Client: The target is the ribonuclease P protein component from Candidatus Komeilibacteria: MLPRDHRLRGDQQFKKLARYGRSFFGSAVHLKMVQSGQQQTRFAFVVSTKISKRAVVRNTIRRRMREIIRKELPQLKSGFDVLLIARPKAATLEYWELQGQIVELLNKARLFSS

The starting binder is a 70-residue minibinder: SYEEFVEAFKEAVEILRPYEGTKEDLIEMVRNLHRDALEMAKEFSEEEAEEIEKELKEYVDEVIEEIESQ

Here is the predicted structure of the unmutated complex.
């Protein structure tokens, strides 16, 4: 479970991230990020109905992405808002493949602490 | 492949469109995504990057024209 202080909430903050966030494109996931002025880096997760119209499938993908972020959290920089957007391919990946894709995007975005 | 990259860009635009408010907000989002995709295109060979640039421009021009016509 992702700690509450690391959950991005609020339509205005989400819209700023979607509009202004710096984007990184992966084969299974897109990442957008912006410096937020908050102490804790916060995350939002989007899984479109275009991936699946079945809520069970979408919720499984969402849960996997949250768990991957939770495990990486101690290694991540503070002070950002981050959006992870699942692509249809995410539904076909095993957990470790999805993890590898997310870790690669976090690295490209320079979100890992040195 | 560069074809998968172009498709990934188009999907990002489509997935994010419902979350923007005004036409101006949506156009700005598309242009920001386009800029970021062009930066990532540099990771491909020169020939592939040129094709990416061409395909992205064609798509972005079409999307912006569509948005403006609403």
């Amino acid at each position: 479970m992702l700690p509450r202080d690391h959950r991005l909430r609020g339509d205005q903050q989400f819209k700023k991230l979607a509009r202004y966030g710096r984007s990184f494109f992966g084969s299974a996931v897109h990442l957008k990020m912006v410096q937020s002025g908050q102490q804790q880096t916060r995350f939002a997760f989007v899984v479109s109905t275009k991936i699946s119209k079945r809520a069970v499938v979408r919720n499984t993908i969402r849960r996997r992405m949250r768990e991957i972020i939770r495990k990486e959290l101690p290694q991540l920089k503070s002070g950002f808002d981050v959006l992870l957007i699942a692509r249809p391919k995410a539904a076909t990946l095993e957990y470790w493949e999805l993890q590898g894709q997310i870790v690669e995007l976090l690295n490209k975005a320079r979100l890992f602490s040195s | 492949s560069y074809e998968e990259f172009v498709e990934a860009f188009k999907e990002a635009v489509e997935i994010l469109r419902p979350y923007e408010g005004t036409k101006e907000d949506l156009i700005e989002m598309v242009r920001n995504l386009h800029r970021d995709a062009l930066e990532m295109a540099k990771e491909f060979s020169e020939e592939e990057a040129e094709e990416i640039e061409k395909e992205l421009k064609e798509y972005v021009d079409e999307v912006i024209e569509e948005i403006e016509s609403q």

Where do they meet?

Consultant: The binder's first two helices and their connecting loop cover target strands bearing Phe25, His30 and Ile85, and a helix bearing Ala18 and Arg19. Acidic binder residues pair with basic target residues, including Arg19, Arg87 and Lys108. All structures and outcomes here are model predictions, untested by experiment.

Client: Met29, in the binder's second helix, rests against target Arg19. Does Met29Ile make the association less stable?

Consultant: Yes, it is predicted to become less stable. Isoleucine still touches Arg19, and binder Tyr19 gains contact with target Lys15, so the contacts don't explain the loss. The starting design remains the incumbent.

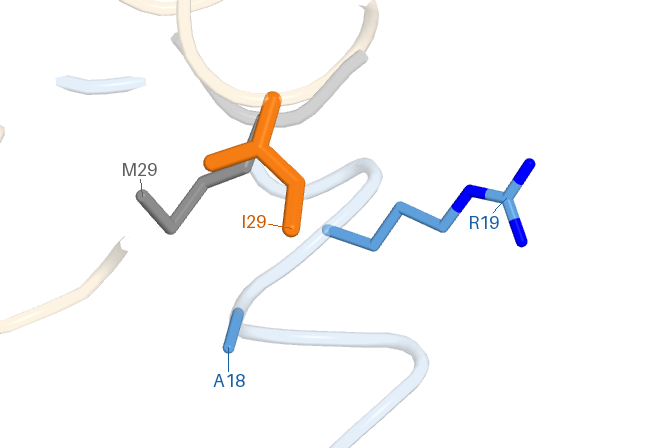
Met29Ile beside target Ala18 and Arg19, with the old side chain gray, the new one orange and target residues blue. Here and below, any dashes link polar atoms that lie close in one sampled model; the text goes by what most predictions agree on, which may be fewer bonds.

Client: In the first helix, Ile15 touches target Ser48 and Ile85, and Leu16 touches target Lys32 and Ile85. Ile15Phe+Leu16Phe+Met29Ile: gain, loss, or wash?

Consultant: A predicted gain, and all three replacements carry forward. Phe15 meets target Val46 and Ile85, while Phe16 keeps leucine's partners and adds target Ala18, which Ile29 also reaches. The larger rings probably fill this hydrophobic patch better, though no single replacement can take the credit.

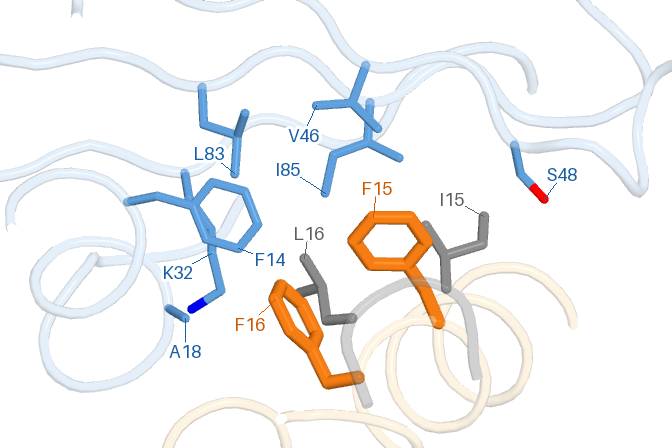
Leu16Phe and Ile15Phe among target Phe14, Ala18, Lys32, Val46, Ser48, Leu83 and Ile85.

Client: Ile29 now lies against target Ala18 and Arg19. Can Ile29Asp be regarded as beneficial for engaging the target?

Consultant: No, it is predicted to be detrimental. Aspartate forms a salt bridge with Arg19 but leaves Ala18, and binder Asp25 loses its own bridge to Arg19. The mutant seems to relocate a charge pair at the cost of nonpolar contact.

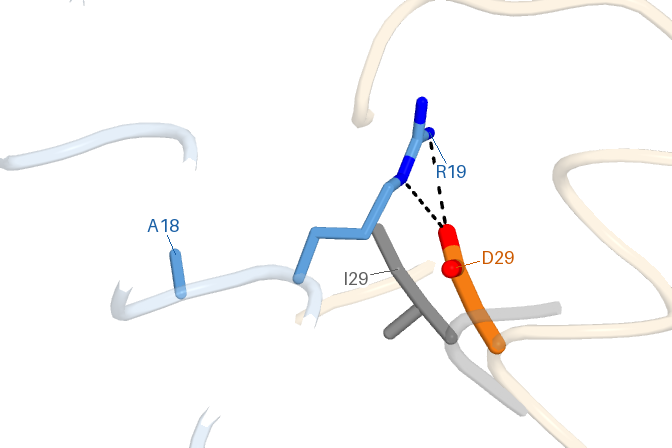
Ile29Asp beside target Ala18 and Arg19.

Client: In the first helix, Ala8 touches target Arg87, and Phe16 touches target Ala18, Lys32 and Ile85. With Ala8Glu+Phe16Pro, would binding get stronger?

Consultant: No, predicted binding weakens greatly, and the binder shifts position. Glu8 lies against target Phe25, Gly26 and Ser27, while Pro16 retains only Ile85. Proline lacks a backbone NH and may distort the helix, but the bulkier, charged glutamate could also contribute.

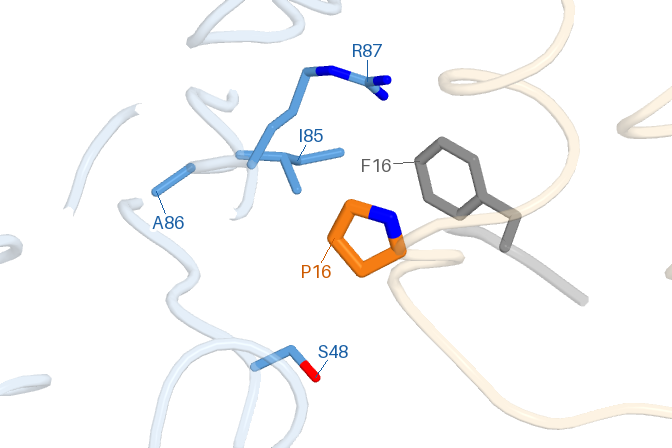
Phe16Pro near target Ser48, Ile85, Ala86 and Arg87, with the old binder laid onto the new pose.

Client: Phe5, early in the first helix, contacts target Phe25. Sort Phe5Tyr into a bin: stronger binder, weaker binder, or no change.

Consultant: No change is predicted, so Phe5 stays. Tyrosine keeps the same contact, suggesting that the ring does the work and the hydroxyl adds little.

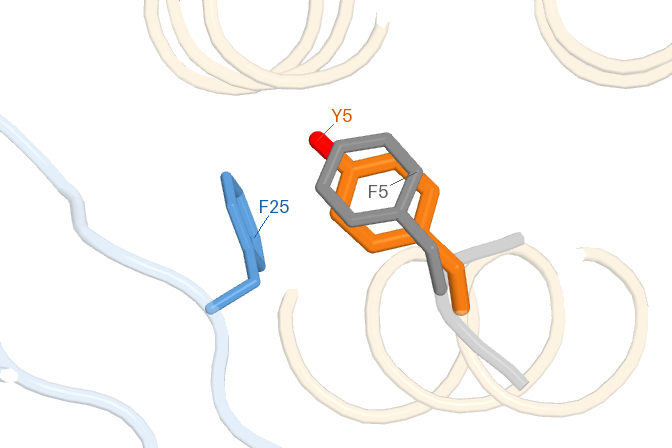
Phe5Tyr beside target Phe25.

Client: Glu20, in the binder's loop, only grazes target Lys15. Is the Glu20Phe mutant a weaker or stronger partner?

Consultant: Apparently neither, by the predictions. The ring settles against target Lys15 and Ala18, but binder Ile29 loses Ala18, so one contact may simply displace another. Glu20 stays.

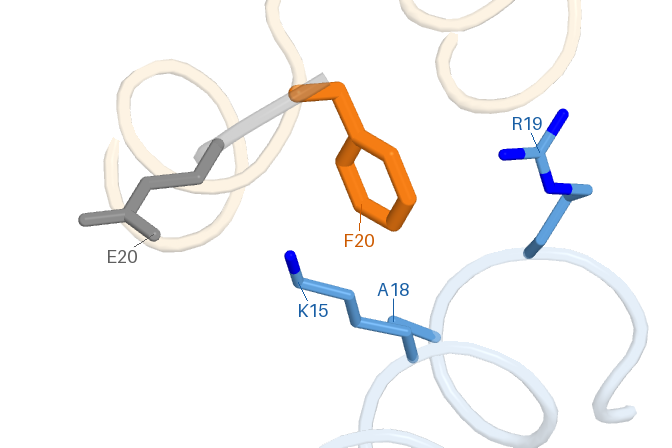
Glu20Phe near target Lys15, Ala18 and Arg19.

Client: Met40, in the second helix, lies against target Phe24 and Phe25. Does Met40Gln destabilize the association?

Consultant: No, the modelled association becomes more stable, and Gln40 joins the incumbent. Glutamine keeps both contacts and adds hydrogen bonds to the backbone of target Ser23 and Phe25. Its amide probably satisfies exposed polar groups along the strand, which methionine cannot do well.

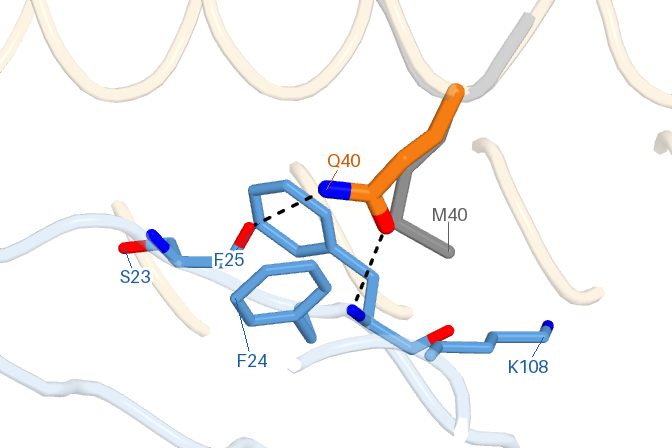
Met40Gln near target Ser23, Phe24, Phe25 and Lys108.

Client: Asp25, early in the second helix, forms a salt bridge with target Arg19. Quick check on Asp25Glu: gain, loss, or wash?

Consultant: A computed gain, so Glu25 is kept. It preserves the bridge and also lies along the arginine, probably thanks to its extra methylene. Binder Tyr19 gains contact with Arg19, and binder Glu20 a backbone hydrogen bond to target Lys15, although Gln40 loses its contacts with target Ser23 and Phe24.

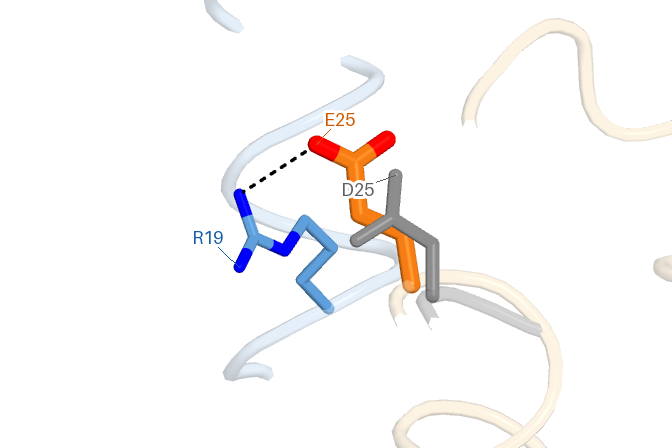
Asp25Glu beside target Arg19.

Client: Given that backbone bond from Glu20 to target Lys15, is Glu20Lys beneficial?

Consultant: No, it is predicted to be inconsequential. The bond survives the charge reversal, as suits a contact made through the main chain. The incumbent stands.

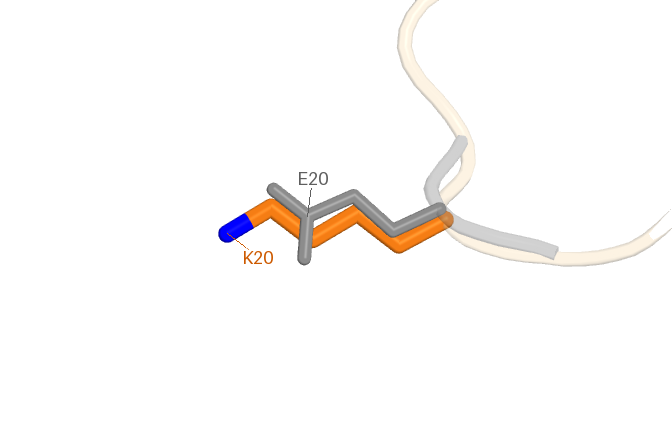
Glu20Lys, with no target residue close enough to be drawn.

Client: If the binder carried the shorter acid at that loop position, Glu20Asp, would binding get stronger?

Consultant: No, predicted binding stays about the same. Aspartate keeps the backbone bond to target Lys15, so side-chain length seems unimportant too. Glu20 remains.

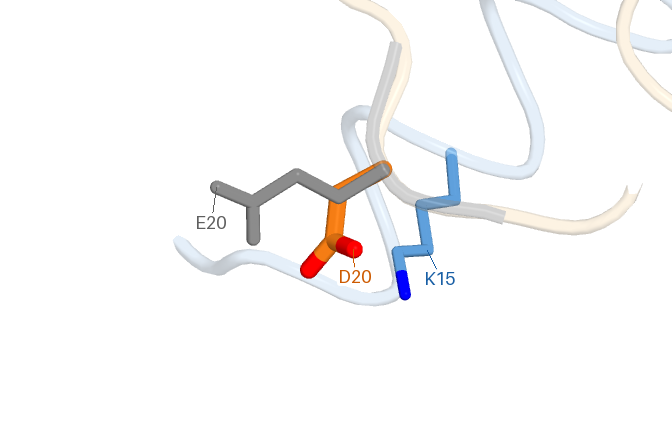
Glu20Asp beside target Lys15.

Client: In the first helix, Glu4 forms a salt bridge with target Lys89, and Ala12 touches target Phe25 and His30. Which bin takes Glu4Asp+Ala12Gly: stronger, weaker, or no change?

Consultant: Stronger binder, as modelled, and this mutant becomes the incumbent. Asp4 pairs with target Arg87 instead, and Gly12 hardly reaches His30. Binder Ala8 gains contact with target Phe25, and Gln40 regains target Phe24. Removing the methyl may let the helix sit closer, but the new charge pair could matter as well.

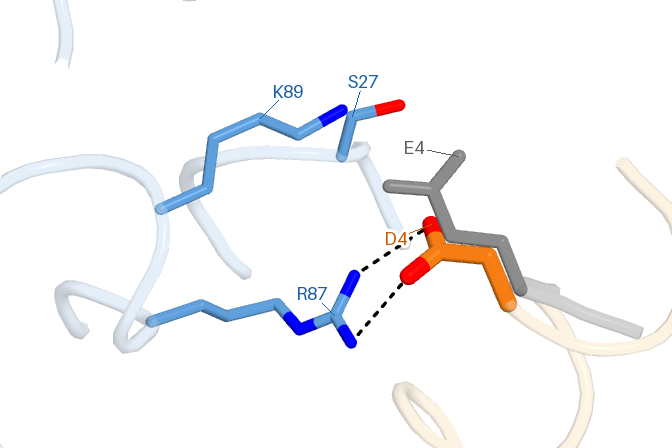
Glu4Asp near target Ser27, Arg87 and Lys89.

Client: Glu20 still bonds to target Lys15 through the backbone. Is the uncharged Glu20Gln mutant a weaker or stronger partner?

Consultant: Neither, the predictions suggest. That bond persists, again implying that this side chain contributes little. The incumbent keeps Glu20.

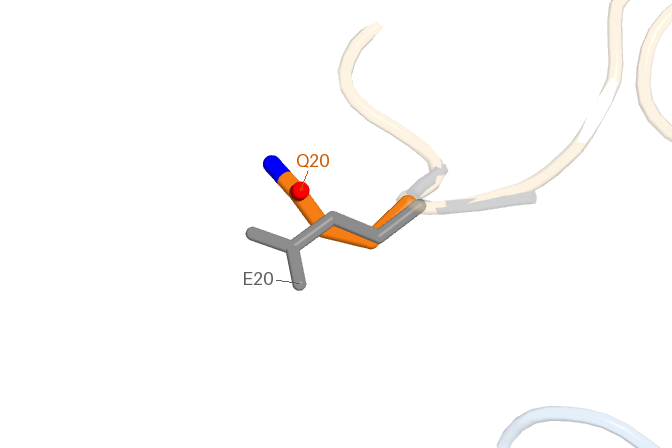
Glu20Gln, with no target residue near enough to be drawn.

Client: Glu43, late in the second helix, forms a salt bridge with target Lys108. Does Glu43Asp make the association less stable?

Consultant: No, computed stability is about the same. Aspartate keeps the bridge, perhaps because the flexible lysine can reach either acid. Glu43 stays.

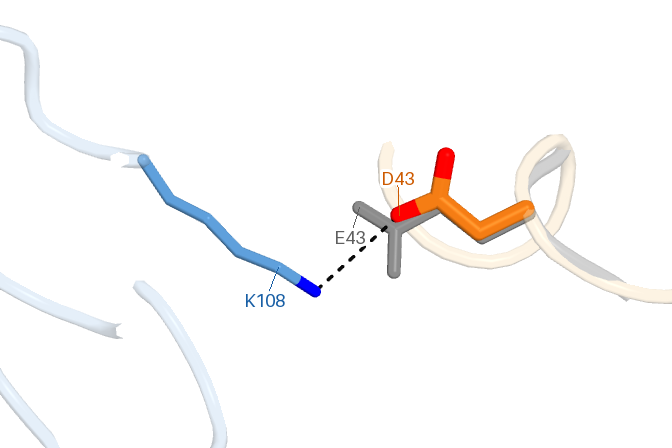
Glu43Asp beside target Lys108.

Client: Besides Glu20's bond to target Lys15, binder Asn32 hydrogen-bonds to the backbone of target Arg19. Gln40 touches target Phe24 and Phe25 and bonds to the latter's backbone. Glu20Asp+Asn32Glu+Gln40Phe: gain, loss, or wash?

Consultant: A large predicted loss. Asp20 keeps its bond, but Glu32 only brushes Arg19, and Phe40 leaves the strand for target Lys108. Neither new side chain can donate a hydrogen bond as an amide does. Since Glu20Asp was neutral earlier, the other two are the likely cause, in unknown proportions.

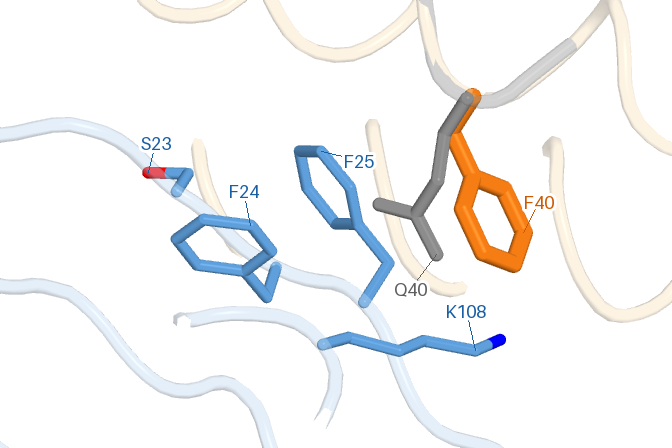
Gln40Phe near target Ser23, Phe24, Phe25 and Lys108.

Client: Gly12 makes only faint contact with target His30. Can Gly12Thr be regarded as beneficial?

Consultant: No, it is detrimental in the model. Threonine touches target Phe25 and His30, but binder Ala8 loses Phe25 and Gln40 loses target Phe24. The branched side chain may prop the helix away from the surface, so Gly12 stays.

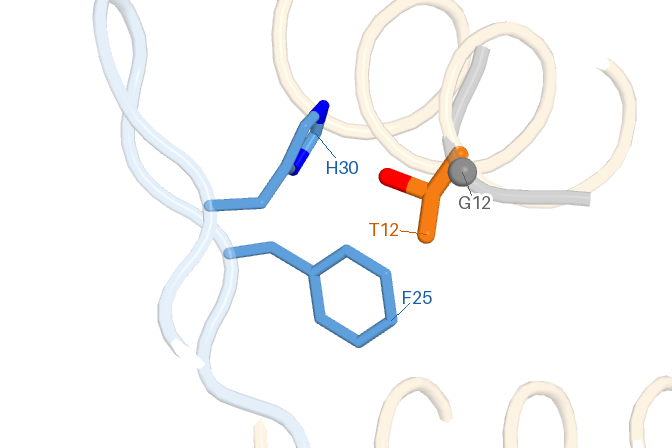
Gly12Thr beside target Phe25 and His30.

Client: Ile29 contacts target Ala18 and Arg19. If the binder carried Ile29Met, restoring the starting residue, would binding get stronger?

Consultant: No, it is expected to weaken. Methionine scarcely reaches Ala18 and leaves Arg19, while the binder's loop loses Tyr19's contact with Arg19 and the backbone bond to target Lys15. Methionine was preferred in the starting design, so isoleucine's advantage probably depends on its changed surroundings, perhaps the rings at binder positions 15 and 16.

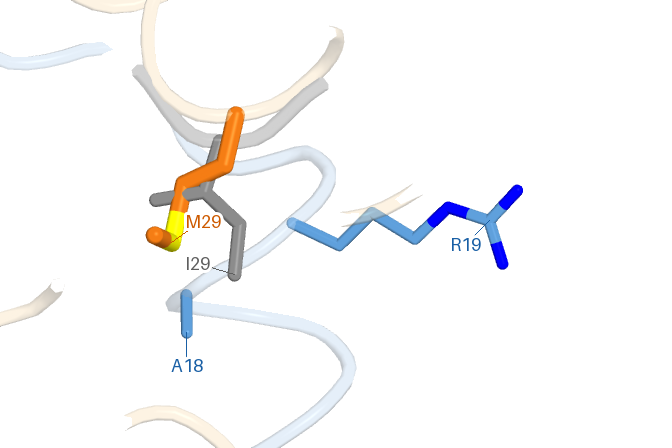
Ile29Met beside target Ala18 and Arg19.

Client: Back at Gly12, which just skims target His30, sort Gly12His: stronger, weaker, or no change.

Consultant: Weaker binder, by prediction. Histidine hydrogen-bonds to target Ser23 and touches target Phe25 and His30, yet binder Ala8 loses Phe25 and Phe16 loses target Ile85. As with threonine, added bulk seems to cost the neighbors more than it earns.

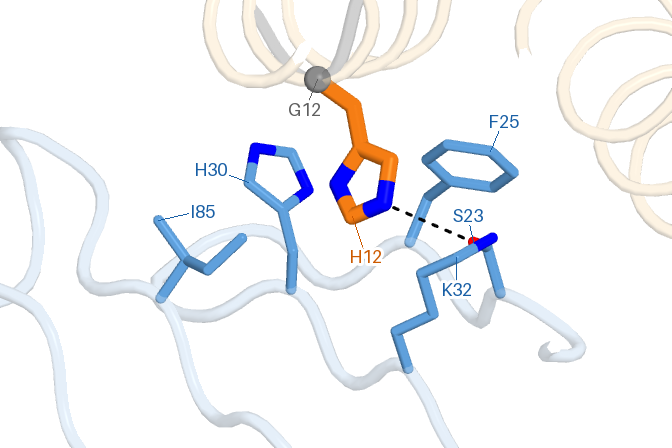
Gly12His among target Ser23, Phe25, His30, Lys32 and Ile85.

Client: Binder Glu11 and Glu43 form salt bridges with target Arg87 and Lys108, respectively. Phe16 touches target Phe14, Ala18, Lys32 and Ile85. Is the Glu11Ala+Phe16Met+Glu43Arg mutant a weaker or stronger partner?

Consultant: Much weaker, it appears from the predictions. Ala11 hardly meets Arg87, which also loses its bridge to binder Asp4. Met16 retains only Ala18, and Arg43 puts positive charge beside Lys108. Lost charge pairs, thinner packing and repulsion could all contribute.

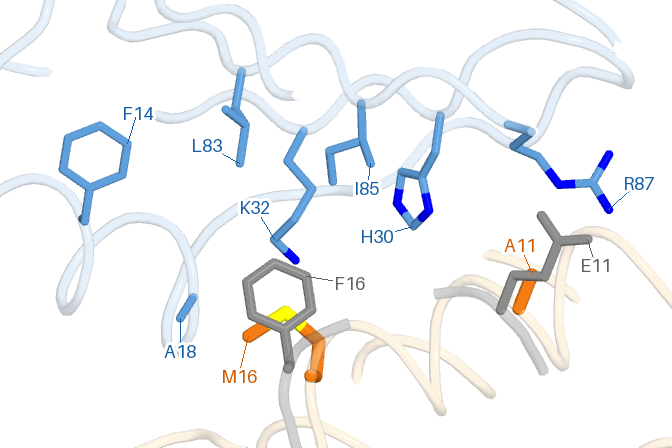
Phe16Met and Glu11Ala among target Phe14, Ala18, His30, Lys32, Leu83, Ile85 and Arg87.

Client: Which design comes out best overall?

Consultant: The incumbent, carrying Glu4Asp+Ala12Gly+Ile15Phe+Leu16Phe+Asp25Glu+Met29Ile+Met40Gln. It is predicted to bind far better than the starting design, with a confidently modelled interface.

Its sequence is: SYEDFVEAFKEGVEFFRPYEGTKEELIEIVRNLHRDALEQAKEFSEEEAEEIEKELKEYVDEVIEEIESQ

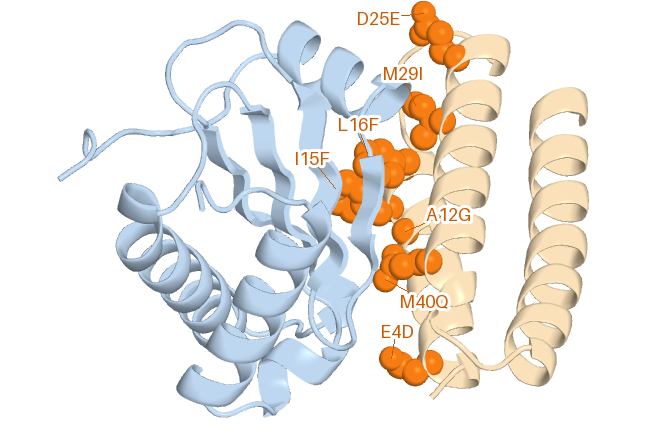
The whole final complex, with the target pale blue, the binder pale orange and side chains that differ from the start as orange spheres.

Client: So what does this target want from a binder?

Consultant: The predictions favor aromatic rings at binder positions 15 and 16, covering target Phe14, Ala18, Val46, Leu83 and Ile85, with isoleucine at 29 once those rings are present. Target Phe25 is surrounded by binder Phe5, Ala8, Phe9, Ala37 and Gln40, and glycine at binder position 12 seems to leave room for that close fit.

They also favor acids facing the target's positive charges: binder Asp4 and Glu11 at Arg87, Glu25 and Glu28 at Arg19, and either acid at position 43 for Lys108. Binder Asn32, Asp36 and Gln40 hydrogen-bond to the target's backbone. Of these polar residues, Glu25 and Gln40 have the clearest support, each giving a predicted gain alone. Binder position 20 tolerates varied side chains, and position 5 accepts tyrosine.

The predictions argue against bulk at binder position 12 and aspartate at 29. On evidence from combined replacements only, also avoid giving up the ring at 16, especially for proline, crowding position 8, replacing the amides at 32 and 40 with an acid and a ring, or removing the acids that face target Arg87 and Lys108.